Side-chain edits in an antibody Fv designed against MrfJ

The target was the bacterial protein MrfJ: METEYIYFCVGTRIKEKRKYLGLSIVRLAEDMGITQQQFNRYERGTSRISIHYLMYLAEMFHVPVDYFFDQE

The starting Fv, numbered sequentially along each chain, was: VH: EVQLVQSGAEVKKPGSSVKVSCKASGGTISNHAISWVRQAPGQGLEWMGGIYPIIGLINYAQKFQGRVTITADESTSTAYMELSSLRSEDTAVYYCARGGPDTFNLESWGQGTLVTVSS VL: NFMLTQPHSVSESPGKTVTISCTRSSGDIGIPFVYWYQQRPGSAPTTVIYRNTERPSGVPDRFSGSIDSSSNSASLTISGLKTEDEADYYCQSYDIPAQEEVFGGGTKLTVL

Predicted starting complex, target first:
């Protein structure tokens, strides 16, 4: 599996769960110390998200980190 | 229930490198963050970097960027940390620790590996 | 980058209560969560508090964690002190923008 496809899948799972929980990109980006544009890039998979950002999102979403690698 | 067993103590000369291993038993490393934390004599804990093996994500603390290399072998459930260009101030106990699946908590720690750098 | 500042040492008598502070230099404490580790001499650290206030299974309820936003600090409180509580204690959090784990400097607890 190519690295670009992995980050696309991760970004899709982030976006799906954030929307399901009704969480704001603005607030999450503030907590992470990044711009909303950068958060959008993570959700689209056009930027490689770090494990520590994924771990933060897992804590906020109340899911295990490997949730983001589940493609269903 | 996971146990992390590290390689034995080492004595090194300045300018050389050391590679410390960290083998997991009773669990896996593939889907967990594996961090390396050192502690100089009489000093506090200092995070060096970590790896999330299943997707190959690696982060290094800025202080060690360029000198530290962290790798993992999923088939043997073993993580490695290599520190190059050793100096006397690198004398420390080096710990590996496995994080929880959804927390920054370092849930399981290895026993530590003393690396002594002497001229 | 932020720092976590702990007192170098604290001491108290058996049966009494001690509080160890952990002050964050910039940004809000408790986001991300604060974790507390106990390290006895010659041993690896073990977790006594995670996610600001939660105790792992097997940690006595006399250990508690709290967050004070007005002082931008976390606290580990140990009531009913026992001689076995004598150890070094570290707070830890994560600097999300810097992508680094941050430990406090550690506090030596002496039980007199």
């Amino acid at each position: 599996m190519e690295t670009e496809y992995i980050y696309f899948c991760v970004g899709t799972r982030i976006k799906e769960k954030r929307k399901y929980l009704g969480l704001s990109i603005v607030r999450l980006a503030e907590d992470m110390g990044i711009t909303q544009q950068q958060f959008n890039r993570y959700e689209r998979g056009t930027s490689r998200i770090s494990i520590h950002y994924l771990m933060y999102l897992a804590e906020m979403f109340h899911v295990p980190v490997d949730y983001f690698f589940d493609q269903e | 229930e996971v146990q992390l067993v590290q390689s034995g103590a080492e004595v090194k000369k300045p300018g050389s490198s050391v590679k410390v291993s960290c083998k997991a038993s009773g669990g896996t490393i593939s889907n967990h963050a594996i961090s390396w934390v050192r502690q100089a004599p009489g000093q506090g804990l200092e995070w060096m970097g970590g790896i999330y093996p299943i997707i190959g994500l690696i982060n290094y603390a800025q202080k060690f960027q360029g000198r530290v290399t962290i790798t993992a072998d999923e088939s043997t459930s073993t993580a490695y940390m290599e520190l190059s260009s050793l100096r006397s101030e690198d004398t420390a106990v080096y710990y590996c620790a496995r994080g929880g699946p959804d927390t920054f908590n370092l849930e399981s720690w290895g026993q530590g590996t003393l690396v002594t750098v002497s001229s | 980058n932020f720092m976590l500042t702990q007192p170098h040492s604290v001491s108290e008598s058996p049966g009494k209560t001690v509080t160890i502070s952990c002050t964050r230099s910039s940004g809000d404490i408790g986001i991300p969560f604060v974790y507390w580790y106990q390290q006895r001499p010659g041993s690896a650290p073990t977790t006594v508090i995670y996610r600001n206030t939660e105790r792992p299974s097997g940690v006595p309820d006399r250990f508690s964690g709290s967050i004070d936003s007005s002082s931008n600090s976390a606290s580990l409180t140990i009531s009913g002190l026992k001689t076995e509580d004598e150890a070094d204690y570290y707070c830890q959090s994560y600097d999300i923008p810097a992508q680094e784990e941050v430990f406090g400097g550690g506090t030596k607890l002496t039980v007199l």

All structures and outcomes here were computed rather than measured, by predicting each complex and scoring its interface.

The first step, heavy p.Ala33Val, was superior by the score and became the baseline. Alanine at this CDR-H1 position lay against target Met55, and valine reached target Ile51 as well. Its extra methyl groups probably filled space between these two hydrophobic side chains.

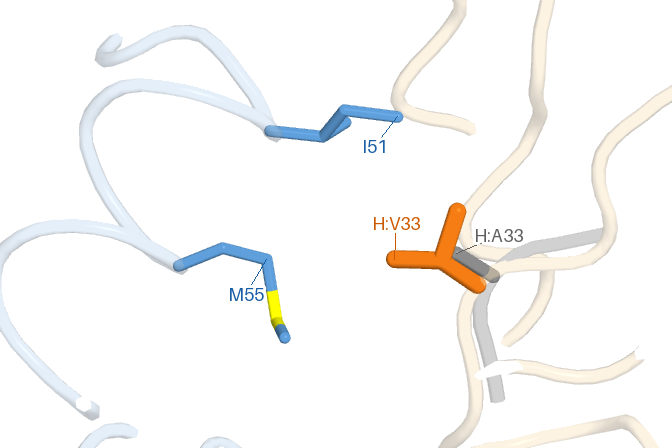
Heavy p.Ala33Val, with the old side chain in gray, the new one in orange, and target Ile51 and Met55 in blue. Dashes in these pictures mark polar contacts in a single prediction; the description keeps to bonds found in a majority of the models.

Heavy p.Asn31Ser, in the same loop, left the score about level and was not kept. Asparagine had hydrogen-bonded to target Asp66, which the shorter serine hardly reached, so that bond seemed to contribute little.

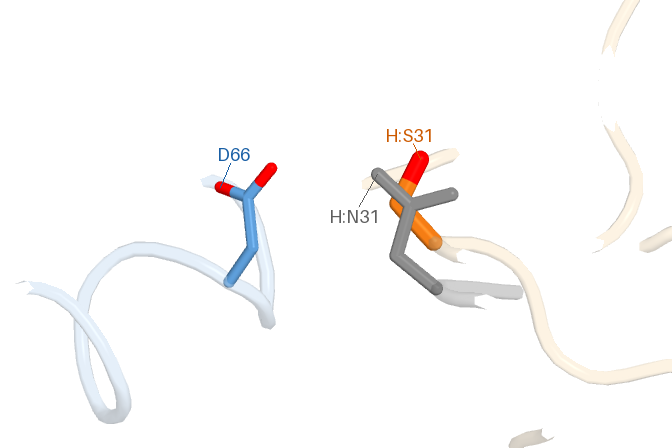
Heavy p.Asn31Ser beside target Asp66.

Light p.Ile96Leu, in CDR-L3, was expected to help greatly and was carried forward. Leucine kept the contacts with target Met32, Tyr53 and Tyr56, added target His52, and made a backbone hydrogen bond to target Tyr53. Elsewhere, heavy Thr103 bonded to target Glu59, while light Pro32 and Phe33 met target Tyr56 and Met60, respectively. Moving the side-chain branch away from the backbone may have let the surrounding loops seat more closely.

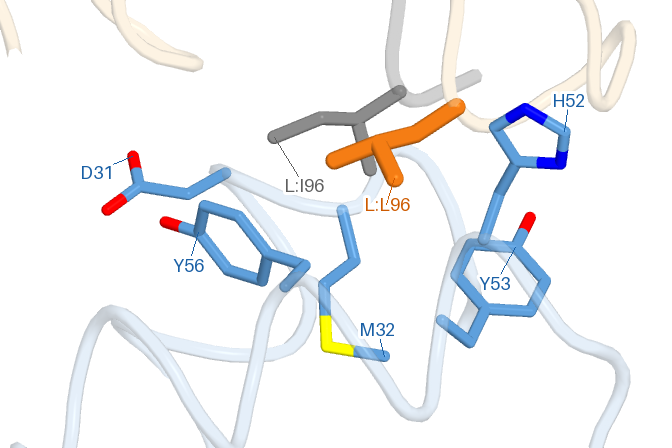
Light p.Ile96Leu among target Asp31, Met32, His52, Tyr53 and Tyr56.

Light p.Gln99Met, also in CDR-L3, was inferior by the score and was dropped. Methionine still rested against target Ser50 and His52, but lost glutamine's side-chain hydrogen bonds to Ser50 and the His52 backbone, along with the contact with target Tyr53. This spot appeared to need a polar tip.

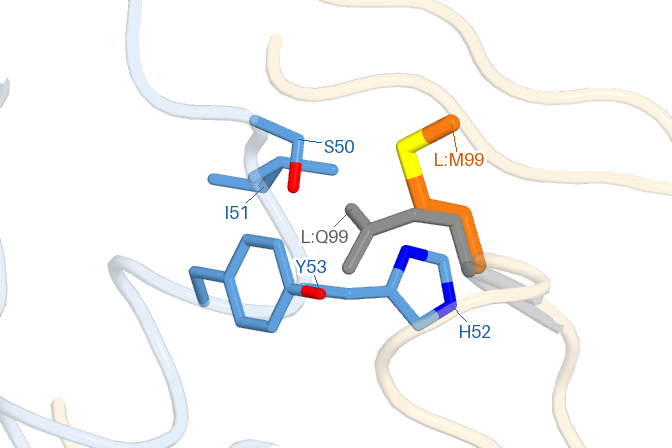
Light p.Gln99Met with target Ser50, Ile51, His52 and Tyr53.

In CDR-H3, heavy p.Asp102His was expected to hurt, so the baseline stood. Aspartate had only grazed the target, whereas histidine leaned on target Val63 and Pro64. However, light Arg51 lost its salt bridge and packing with target Glu59. New hydrogen bonds to that residue from light Arg51 and Tyr94 apparently did not compensate.

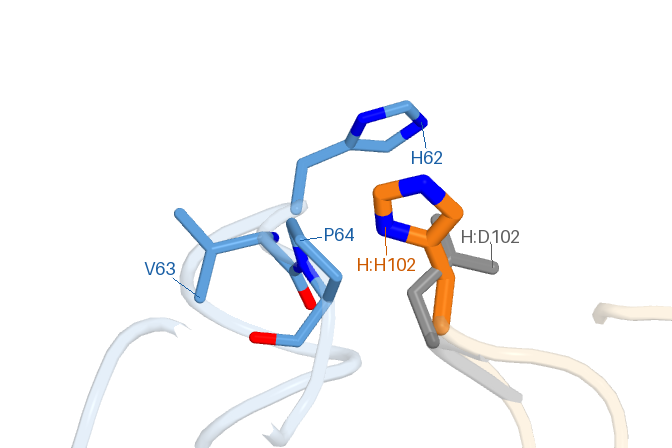
Heavy p.Asp102His near target His62, Val63 and Pro64.

The next step, heavy p.Asn59Met in CDR-H2, scored as inferior and was set aside. Both side chains touched target Ile51 and His52, but only asparagine hydrogen-bonded to the histidine, and light Gln99 also lost its bond to that residue's backbone. Nonpolar contact seemed a poor substitute for these polar links.

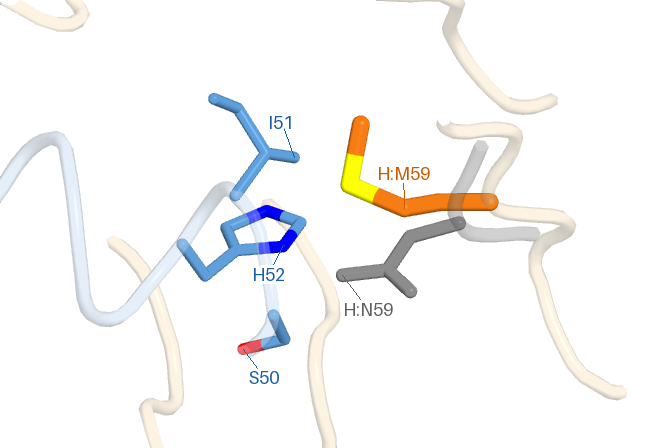
Heavy p.Asn59Met with target Ser50, Ile51 and His52.

Heavy p.Tyr52Leu, in CDR-H2, was superior by the score and joined the baseline. Leucine held on to target Ile51 and Val65 but gave up target Phe69, and heavy Phe104 lost a backbone bond to target Glu59. In return, heavy Asn31, Leu57 and Pro101 settled against target Asp66, Ser50 and Pro64, respectively. The smaller side chain plausibly let its neighbours approach while still covering the hydrophobic patch.

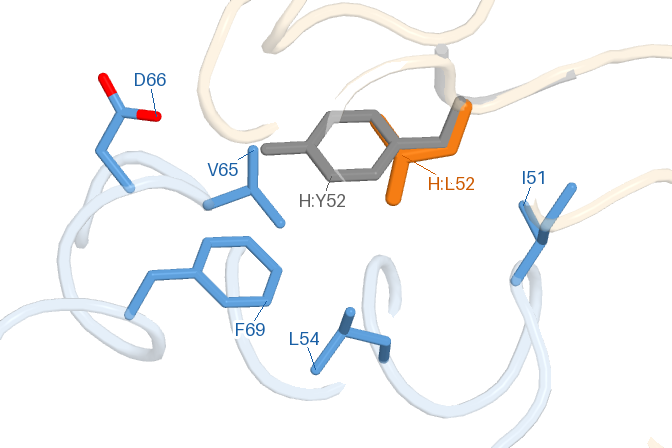
Heavy p.Tyr52Leu facing target Ile51, Leu54, Val65, Asp66 and Phe69.

Heavy p.Phe104Trp, in CDR-H3, was expected to hurt and went no further. Tryptophan covered the same target residues, Ile51, His52 and Met55. Although it and light Tyr94 gained bonds to target Glu59, heavy Leu57 left target Ser50, and heavy Asp102 and light Gln99 lost bonds to the target backbone. The larger ring may have crowded the middle of the interface.

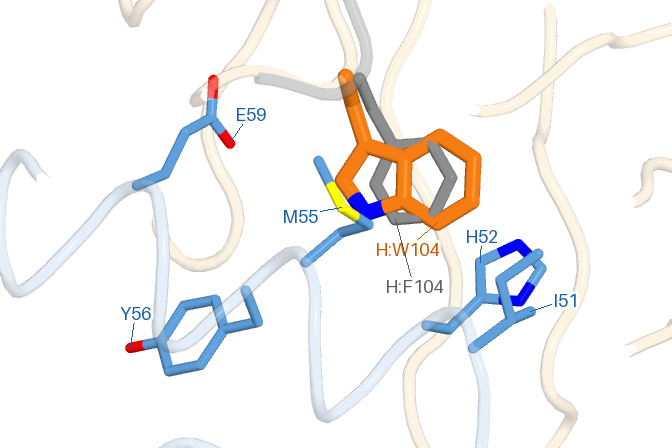
Heavy p.Phe104Trp against target Ile51, His52, Met55, Tyr56 and Glu59.

Heavy p.Asp102Gln was inferior to the baseline by the score and was discarded. Glutamine exchanged a main-chain hydrogen bond with target Glu59 for contact with target His62 and Val63. Heavy Phe104 and light Arg51 formed new hydrogen bonds, but target Glu59 lost its bond from heavy Thr103 and its packing with light Tyr35 and Arg51. As with histidine, disturbance around this glutamate was the likely cost.

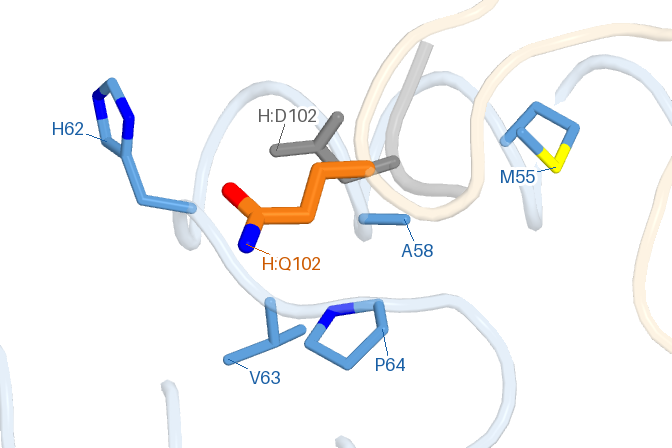
Heavy p.Asp102Gln with target Met55, Ala58, His62, Val63 and Pro64.

Heavy p.Val33Tyr was expected neither to help nor to hurt, and valine stayed. Tyrosine touched the same target Ile51 and Met55, with some reshuffling of other contacts around target Glu59, His62 and Val63. There was apparently room for a ring, but no benefit from it.

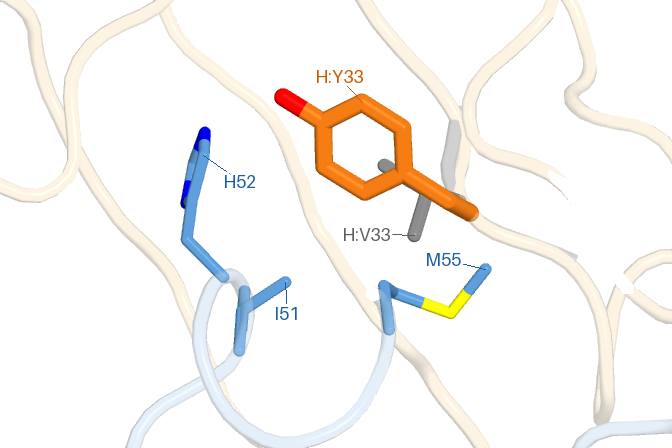
Heavy p.Val33Tyr beside target Ile51, His52 and Met55.

Heavy p.Gly50Met, in CDR-H2, scored on a par with the baseline and was not adopted. Glycine had scarcely met target Ile51, while methionine lay against both it and target His52. That gain may have been offset, since heavy Asn59 stopped packing against the histidine and heavy Asp102 lost its main-chain bond.

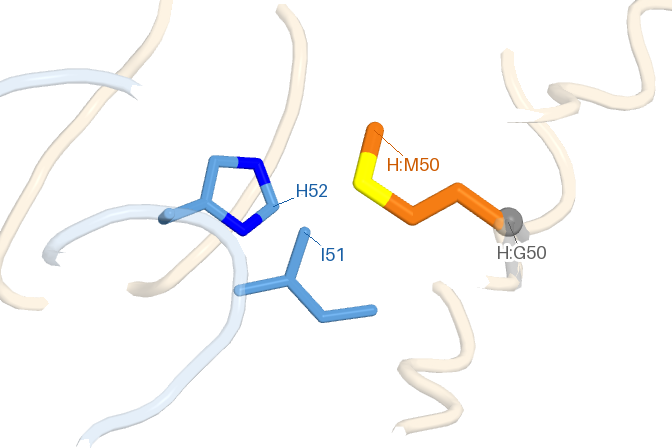
Heavy p.Gly50Met with target Ile51 and His52.

One position along, heavy p.Ile51Leu made no appreciable difference to the score and was left out. Either side chain only brushed the target's own Ile51, so little seemed to depend on the choice.

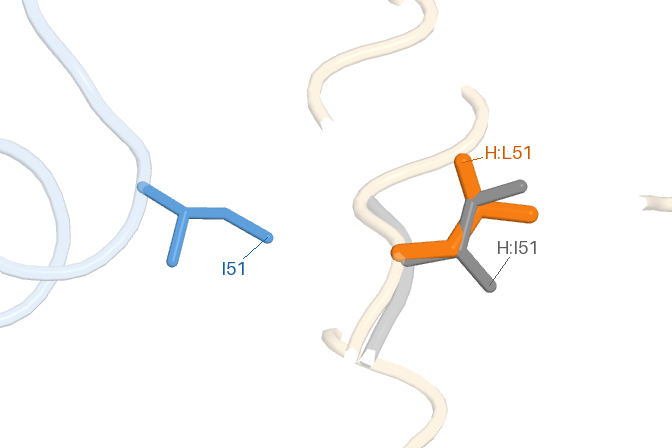
Heavy p.Ile51Leu near target Ile51.

Light p.Gln99Glu was neutral by the score, so glutamine remained. Glutamate kept the hydrogen bond to target Ser50 but lost the contacts with target His52 and Tyr53, while light Leu96 regained a backbone bond to that tyrosine. Set beside the methionine result, this suggested that the bond to target Ser50 mattered most here.

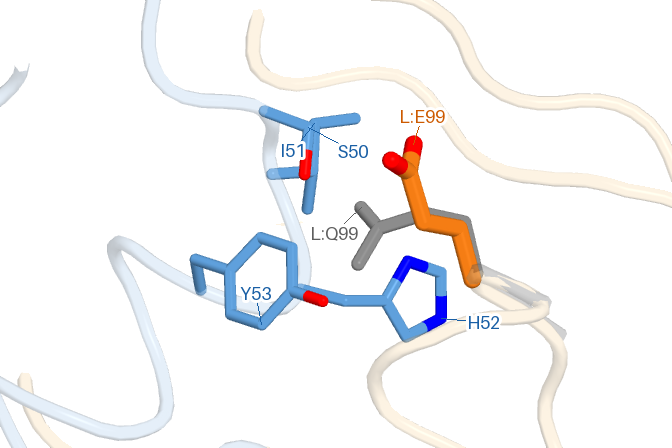
Light p.Gln99Glu with target Ser50, Ile51, His52 and Tyr53.

Heavy p.Asp102Leu was expected to hurt badly and was rejected. Leucine lay on target Val63 and Pro64, and the main-chain bond to target Glu59 disappeared. Heavy Thr103 also let go of that glutamate, though other residues made new contacts with it, and heavy Pro101 left target Pro64. Like histidine and glutamine, leucine seemed to gain contact with the target loop at the expense of the arrangement around target Glu59.

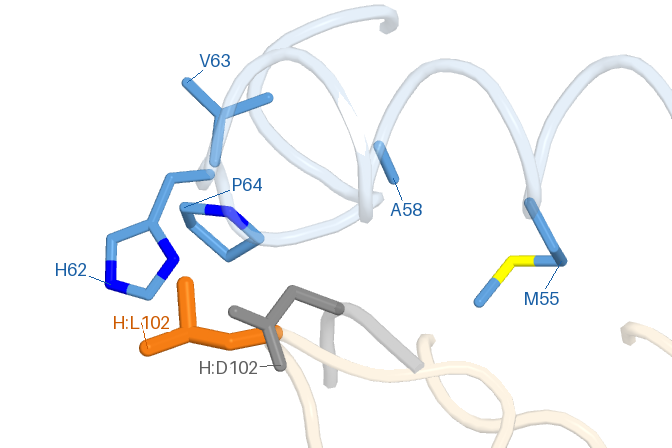
Heavy p.Asp102Leu with target Met55, Ala58, His62, Val63 and Pro64.

With light p.Glu101Ser, in CDR-L3, the score was essentially unchanged, and the baseline was retained. Serine hydrogen-bonded to target His52, which glutamate had hardly approached. Heavy Pro101 and Asp102 each lost a contact, however, perhaps cancelling the gain.

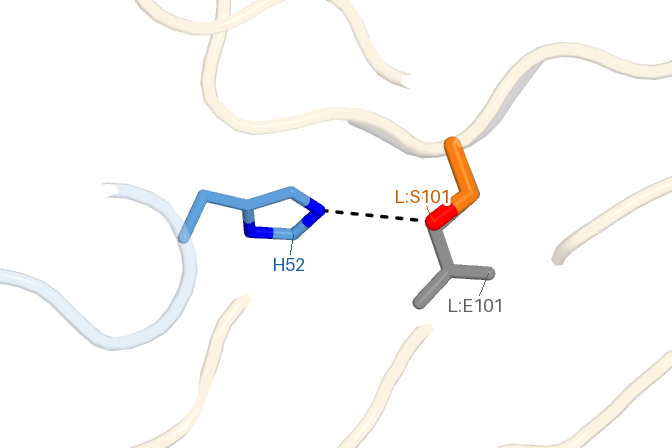
Light p.Glu101Ser beside target His52.

Light p.Leu96Trp was far inferior by the score, and leucine was kept. Tryptophan still contacted target Met32, His52, Tyr53 and Tyr56, and even bonded to the backbone of target Asp31. Yet light Pro32, light Tyr35 and heavy Leu57 lost their packing against target Tyr56, Glu59 and Ser50, respectively. Such scattered losses suggested that the bulky indole propped the interface open.

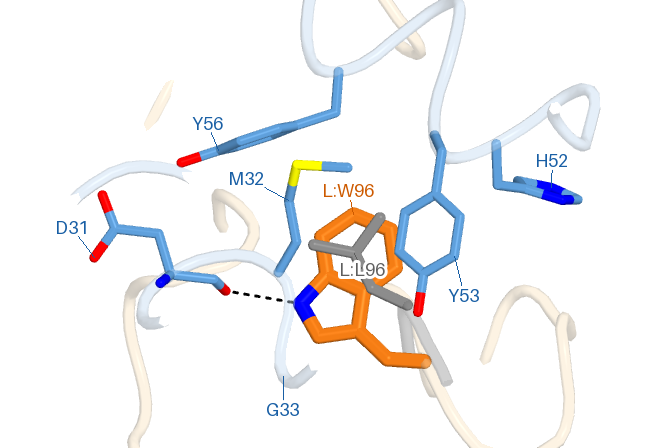
Light p.Leu96Trp among target Asp31, Met32, Gly33, His52, Tyr53 and Tyr56.

Heavy p.Leu52Val was expected to hurt and was not taken up. Valine touched target Ile51 but no longer reached target Val65, and heavy Pro101 slipped off target Pro64. Valine was probably too short for this site, just as tyrosine had seemed too bulky.

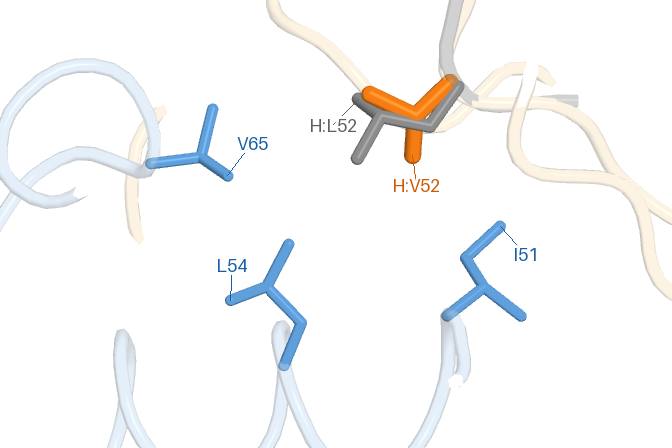
Heavy p.Leu52Val facing target Ile51, Leu54 and Val65.

The best design overall, far superior to the start by the score, carried heavy p.Ala33Val + heavy p.Tyr52Leu + light p.Ile96Leu: VH: EVQLVQSGAEVKKPGSSVKVSCKASGGTISNHVISWVRQAPGQGLEWMGGILPIIGLINYAQKFQGRVTITADESTSTAYMELSSLRSEDTAVYYCARGGPDTFNLESWGQGTLVTVSS VL: NFMLTQPHSVSESPGKTVTISCTRSSGDIGIPFVYWYQQRPGSAPTTVIYRNTERPSGVPDRFSGSIDSSSNSASLTISGLKTEDEADYYCQSYDLPAQEEVFGGGTKLTVL

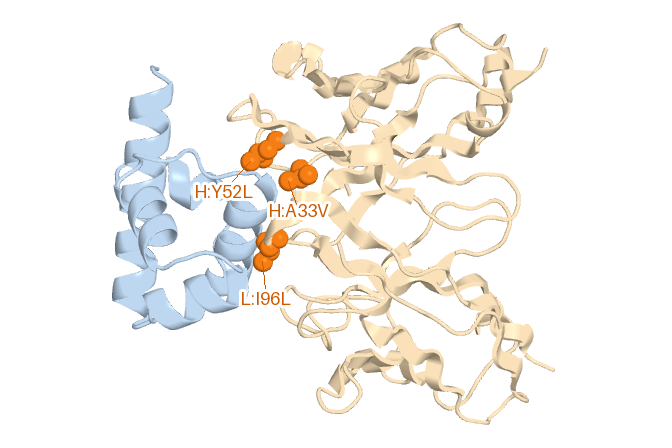
The whole final complex, with the target in pale blue, the binder in pale orange and the side chains that differ from the start as orange spheres.

The final interface was modelled with confidence, and the predictions favored moderately sized hydrophobic side chains over MrfJ's nonpolar patches. Leucine did best at light 96, against target Met32, His52, Tyr53 and Tyr56, and at heavy 52, spanning target Ile51 and Val65. Over target Ile51 and Met55, valine sufficed at heavy 33, and phenylalanine was preferred at heavy 104.

The favored polar partners were asparagine at heavy 59 for target His52, and glutamine or glutamate at light 99 for target Ser50. Target Glu59 was held by heavy Thr103, light Tyr35 and a salt bridge from light Arg51, an arrangement best preserved with aspartate at heavy 102. The predictions argued against replacing that aspartate, putting methionine at heavy 59 or light 99, shortening heavy 52 to valine, or placing tryptophan at light 96 or heavy 104. They tended to favor side chains that let their neighbours sit well over those that merely added contacts of their own.